Student: What are the two sequences?

Tutor: The target is ribosomal RNA large subunit methyltransferase H, from Bacillota: MKINIVAVGRLKEKFWEDAVKEYTKWLEKYCECRVIEIPDGRTPEAEGIEIKKKVSGCVIACDVQGKLISSEDLADMIDKKASAGKSELTFLIGGSEGLSAEVKNLAEEKISFGRATFPHRMMRAILCEQIYRAFTILHHTPYHK

The starting design is a 79-residue minibinder: MSEQERSKIRIYAGFGREFQEEAEQELREARERGASPAELRQVEANEAQYKRYLADMKRHYRRLLGLSEEEFLALVRQQ

Every structure and outcome here is computed, not measured.

Student: Where does the binder sit?

Tutor: Its first helix lies against target Phe15, Trp16 and Ala19. Its second runs from the target loop around Phe118 toward Arg133 and Tyr143. Each round is compared with the incumbent, the best design so far.

Student: Round one makes Ile11→Ser, Gly14→Trp and Phe15→Trp, all in the first helix. What happens?

Tutor: It scores far below the start, with no reliable pose. Binder Ile11 originally touches target Asp18 and Ala19, while binder Phe15 nestles among target Phe15, Trp16, Ala19 and Ala125. Serine gives up nonpolar surface, and two tryptophans may crowd this patch.

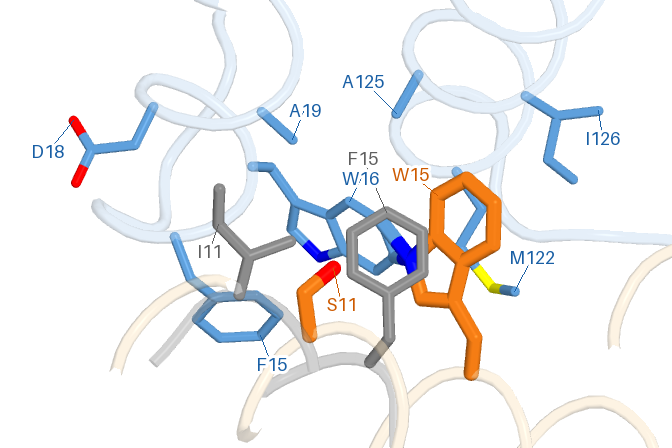
Phe15→Trp and Ile11→Ser near target Phe15, Trp16 and Ala19, with old side chains gray, new ones orange and target residues blue. In every panel, a dashed line is a polar contact in that particular model; some don't hold up in repeat predictions, and the text doesn't count them.

Student: What about Glu26→Tyr in the first helix with Tyr50→Phe in the second?

Tutor: The calculation strongly favors the pair, which becomes the incumbent. Phe50 keeps target Phe118 but loses the hydrogen bond to Thr117's backbone, and Tyr26 finds no lasting partner. The pose shifts, bringing binder Gln4, Ser7 and Lys8 onto target Trp26 as Lys8 abandons its salt bridge with target Glu22. Covering that ring may explain the gain.

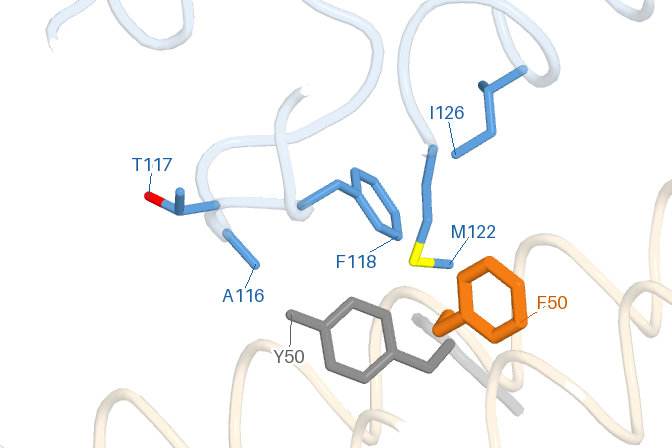
Tyr50→Phe beside target Ala116, Thr117 and Phe118.

Student: Next come Tyr53→Arg, Asp56→Tyr and Leu64→Arg, along the second helix.

Tutor: These are expected to reduce affinity sharply, and no dependable pose emerges. In the incumbent, Tyr53 lies on target Ile126 and Gln130 and hydrogen-bonds to Glu129, Asp56 grazes Arg133, and Leu64 meets Thr136 and Thr141. Putting charges at two packing positions could be costly.

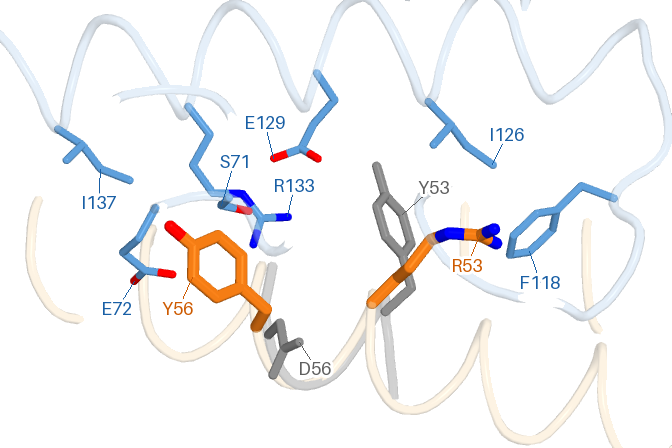
Tyr53→Arg and Asp56→Tyr, laid onto the incumbent's pose, near target Ile126, Glu129 and Arg133.

Student: And Asn46→Ser, Tyr61→Gly and Arg63→Trp, on the same helix?

Tutor: They score far below the incumbent, leaving the placement uncertain. The original residues contact target Ala116, Tyr23 and Tyr143, respectively. Glycine cannot make Tyr61's hydrogen bond and tends to destabilize helices, so it is a plausible culprit.

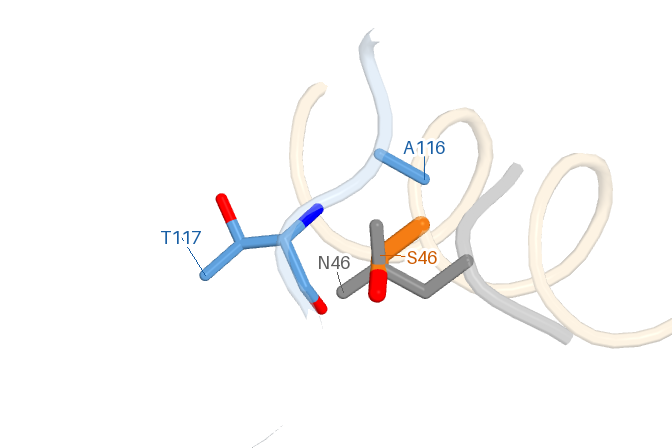
Asn46→Ser, laid onto the incumbent's pose, beside target Ala116 and Thr117.

Student: How do Arg10→Lys, Phe15→Met and Gln49→Met fare?

Tutor: The modelled interaction gets much weaker. Position 10 stays peripheral. Met15 retains target Phe15 and Trp16 but loses Tyr23 and Ala125. Met49 still fits against the target loop, but its side chain cannot make glutamine's hydrogen bonds to the backbone of Arg115 and Ala116. Either loss could matter.

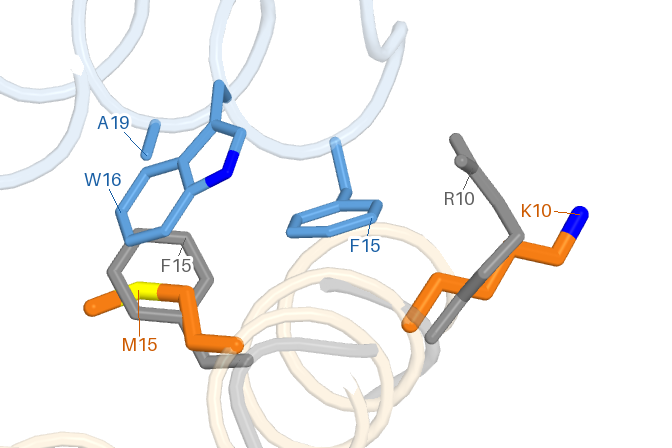
Phe15→Met and Arg10→Lys near target Phe15, Trp16 and Ala19, with the old binder laid onto the new pose.

Student: What follows from Lys8→Trp, Gln49→Thr and Arg63→Phe?

Tutor: The calculation strongly disfavors them and settles on no convincing pose. Binder Lys8 normally rests on target Trp26 and hydrogen-bonds to Tyr132, while Arg63 leans on target Tyr143. Threonine is probably too short to reach the loop backbone as Gln49 does, though its share of the loss is unknown.

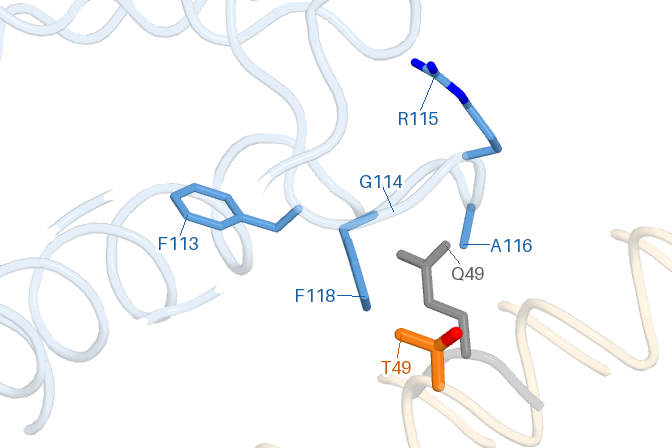
Gln49→Thr beside target Arg115, Ala116 and Phe118.

Student: Suppose the replacements are Lys8→Tyr, Glu22→Gln and Leu64→Ile.

Tutor: Predicted affinity falls steeply. Tyr8 keeps target Trp26 but exchanges Tyr132 for Tyr143. Ile64 also moves to Tyr143, leaving Thr136 and Thr141. Neutral Gln22 loses the salt bridge to target Arg121 and the contact with Met122, which suggests that an acid suits this spot.

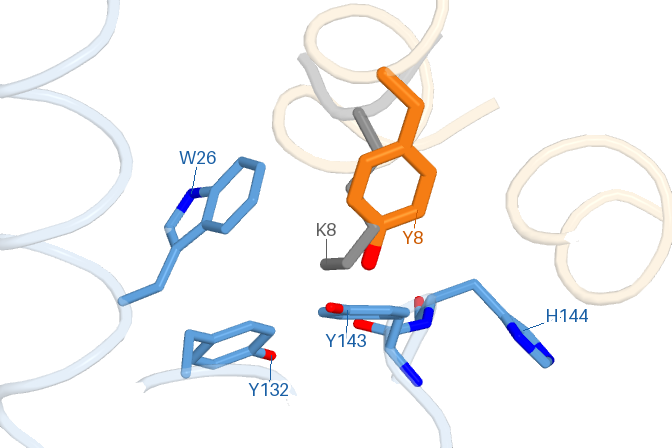
Lys8→Tyr near target Trp26, Tyr132 and Tyr143.

Student: What about Gln49→Met with Phe50→Gly, both facing the target loop?

Tutor: This pair scores far below the incumbent. Met49 again lacks the backbone hydrogen bonds, and Gly50 has no side chain to cover target Phe118. At the other end, binder Gln4 and Ser7 leave target Trp26, so loosening the loop contacts may disturb the whole fit.

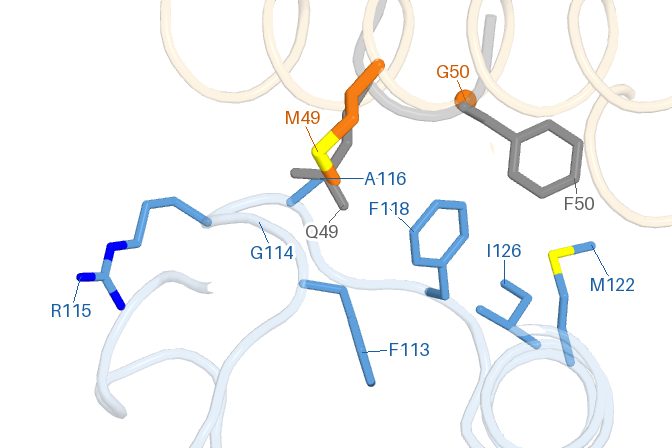
Gln49→Met and Phe50→Gly near target Arg115, Ala116 and Phe118.

Student: And Arg10→Leu with Ala45→Thr, one on each helix?

Tutor: They are heavily disfavored by the calculation. Both positions make marginal contact at most, before and after, so their own contacts do not explain it. Elsewhere, binder Gln4 loses target Trp26 and Lys8 loses target Tyr132, although binder Asp56 gains a salt bridge to Arg133.

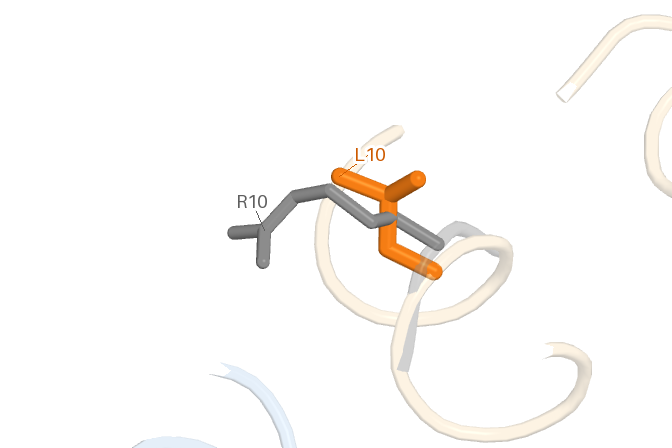
Arg10→Leu, with the old binder laid onto the new pose and no target residue near enough to draw.

Student: Round ten makes Phe19→Leu in the first helix and Leu64→Phe in the second.

Tutor: The modelled interaction is essentially unchanged, and the incumbent stays. Leu19 touches target Met122 just as phenylalanine does. Phe64 keeps target Thr136 and swaps Thr141 for His140. Both replacements remain hydrophobic, which may be why the pair is tolerated.

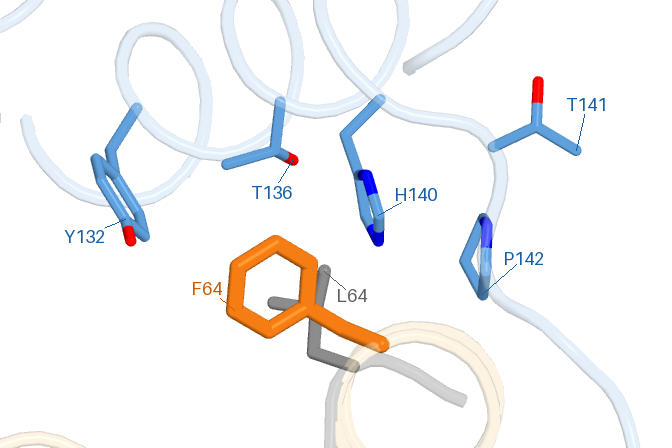
Leu64→Phe near target Thr136, His140 and Thr141.

Student: What do Glu18→Asp and Phe50→Glu do?

Tutor: They are expected to reduce affinity greatly, and the binder has no trustworthy placement. In the incumbent, Glu18 lies against target Phe15 and Trp16, and Phe50 against Phe118. Aspartate offers less chain for packing, while glutamate at 50 would put a charge against a nonpolar ring.

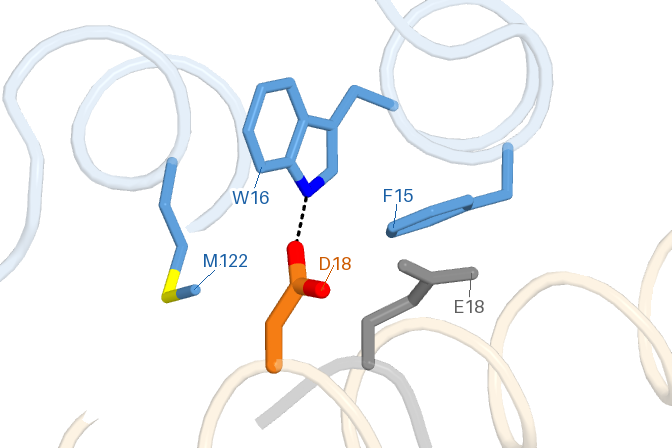
Glu18→Asp beside target Phe15, Trp16 and Met122.

Student: How about Gln25→Arg in the first helix and Leu65→Met in the second?

Tutor: This design scores above the incumbent and takes its place. The new contacts hardly explain why. Position 25 goes from having no stable partner to sitting near the like charge of target Arg121, and Met65 loses leucine's faint contact with Tyr143. Binder Tyr53 does gain target Phe118, so the benefit may be indirect.

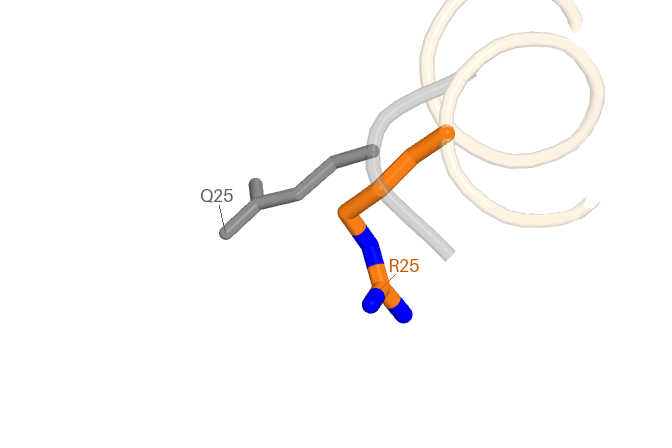
Gln25→Arg, with no target residue near enough to draw.

Student: Then Glu22→Lys, His60→Phe and Leu64→Phe?

Tutor: The modelled interaction gets weaker. Binder Lys22 keeps target Met122 but loses Pro119 and the Arg121 salt bridge. Phe60 touches target Arg133 and Thr136 without histidine's hydrogen bond, and Phe64 leaves Thr136 and His140 for Tyr143. Since Phe64 is tolerated in round ten, the lost polar bonds are likelier causes.

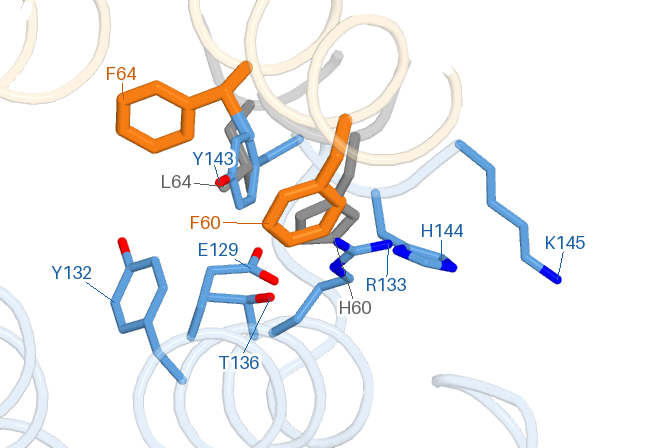
His60→Phe and Leu64→Phe near target Arg133, Thr136 and Tyr143.

Student: What happens with Lys8→Trp and His60→Asn?

Tutor: The calculation disfavors them by a wide margin. The pose shifts, with Trp8 retaining target Trp26 but trading Tyr132 for target Glu22, and Asn60 leaving Arg133 and Thr136 for Tyr143. Both make new hydrogen bonds, yet binder Gln4 and Ser7 come off Trp26, perhaps displaced by the bulky ring.

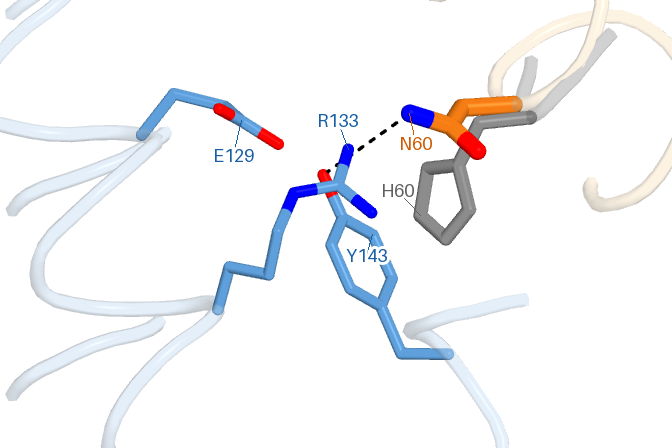
His60→Asn near target Arg133 and Tyr143, with the old binder laid onto the new pose.

Student: And Lys8→Gln, Tyr26→Gln and Phe50→Tyr?

Tutor: Together they are expected to enhance affinity, and all three carry forward. Gln8 stays on target Trp26 and hydrogen-bonds to Tyr23 instead of Tyr132. Position 26 remains marginal. Tyr50 keeps target Phe118 and Pro119 while its hydroxyl restores the bond to Thr117's backbone, which binder Asn46 now also reaches. Polar groups that find partners without sacrificing packing may be the advantage.

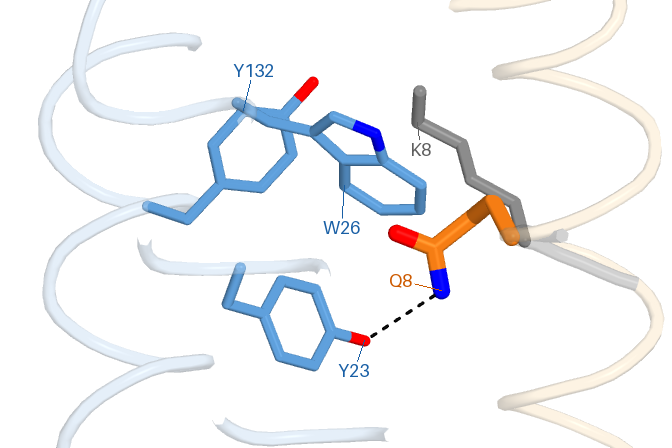
Lys8→Gln among target Tyr23, Trp26 and Tyr132.

Student: What about Glu18→Val with Tyr53→Ile?

Tutor: The pair scores below the new incumbent. Val18 keeps target Phe15 and Trp16 and removes a like charge near Glu13. Ile53, however, holds only Phe118, whereas tyrosine also packs against and hydrogen-bonds to target Ile126, Glu129 and Gln130. Losing that reach and hydroxyl seems the likelier cost.

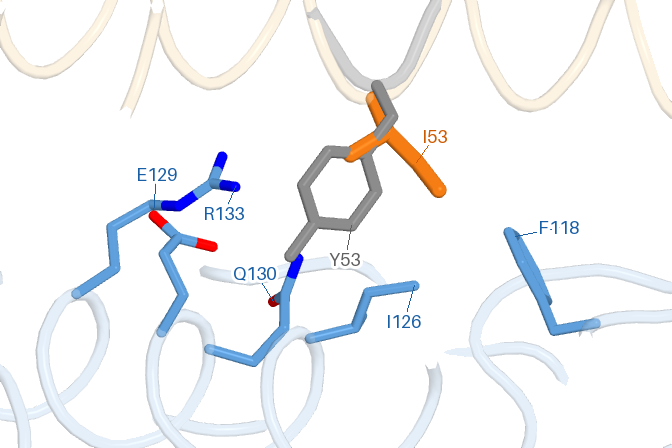
Tyr53→Ile near target Phe118, Ile126, Glu129 and Gln130.

Student: How do Gln8→Phe, His60→Gln and Met65→Trp compare?

Tutor: Predicted affinity goes down. Phe8 keeps target Trp26 but loses Tyr23, with no polar group to bond to it. Gln60 retains target Arg133 while losing Ile137 and the Thr136 hydrogen bond. Trp65, like methionine, has no consistent partner, so its extra surface apparently adds little.

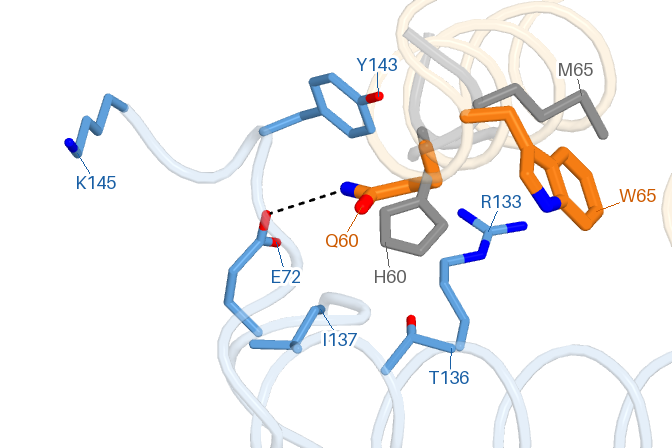
His60→Gln and Met65→Trp near target Arg133, Thr136 and Ile137.

Student: And Gln8→Leu with Glu18→Asp?

Tutor: The modelled interaction becomes far weaker. Leu8 holds target Trp26 but loses Tyr23. Asp18 gains a hydrogen bond to target Trp16 and a salt bridge to Arg121, yet leaves target Phe15, and binder Ile11 loses target Glu22 and Trp26. The new polar bonds apparently fail to repay those losses.

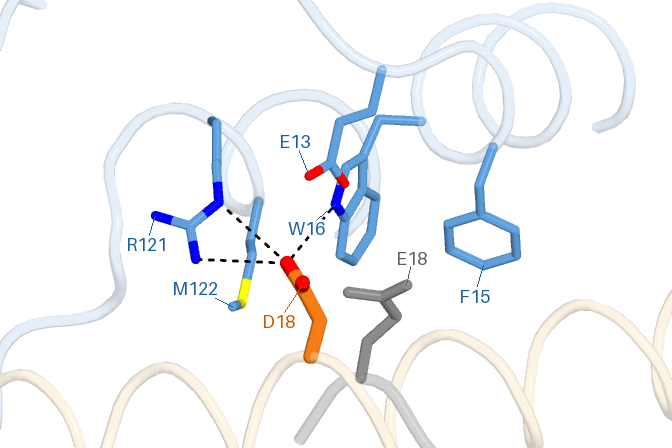
Glu18→Asp near target Phe15, Trp16 and Arg121.

Student: What do Gln8→Glu and Phe19→His give?

Tutor: They score far below the incumbent, without a credible pose. Binder Phe19 normally sits against target Phe118, Met122 and Ile126, a greasy patch that probably suits polar histidine poorly. Glu8 would also bring a charge beside target Tyr23 and Trp26. The two effects cannot be separated.

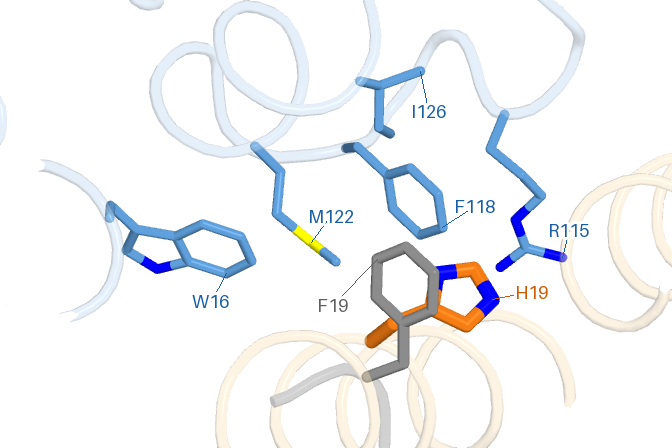
Phe19→His near target Phe118, Met122 and Ile126.

Student: Which design is best overall?

Tutor: The one from round fifteen: MSEQERSQIRIYAGFGREFQEEAERQLREARERGASPAELRQVEANEAQYKRYLADMKRHYRRLMGLSEEEFLALVRQQ

It scores far above the start and has a confidently predicted interface. Its net replacements are Lys8→Gln, Gln25→Arg, Glu26→Gln and Leu65→Met, with position 50 back to tyrosine.

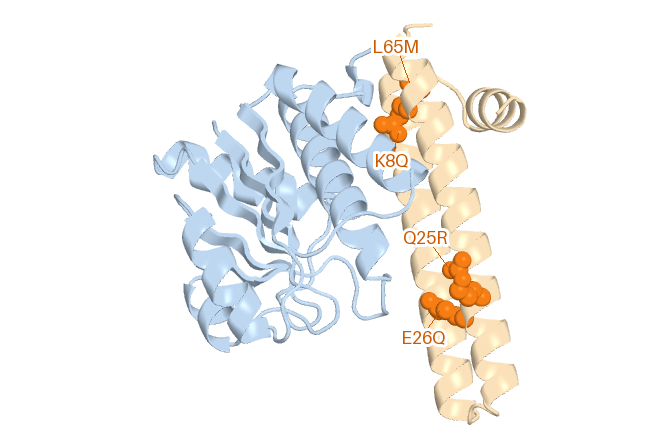
The final complex, with the target pale blue, the binder pale orange and side chains that differ from the start as orange spheres.

Student: So what does this target want from a binder?

Tutor: Every round combines replacements, so preferences at single positions are inferences. On the first helix, the predictions favor covering target Trp26 with Gln4, Ser7, Gln8 and Ile11, with Gln8 also bonding to target Tyr23. They favor binder Phe15 and Glu18 against target Phe15 and Trp16, a hydrophobic residue at 19 against Met122, and an acid at 22 beside Arg121.

On the second helix, they favor Gln49 for the target loop's backbone, an aromatic ring at 50 against Phe118, and Tyr53 reaching from Phe118 to Glu129 and Gln130. Binder His60 and Tyr61 supply hydrogen bonds to target Thr136 and Glu129, and leucine fits at 64.

The calculation disfavors designs with aromatics, leucine or glutamate at 8, aspartate at 18, glycine at 50 or 61, or charges at 50, 53 or 64. Above all, the predictions favor preserving the packing at both ends of the site, since an extra salt bridge often accompanies a weaker modelled interaction when other contacts slip.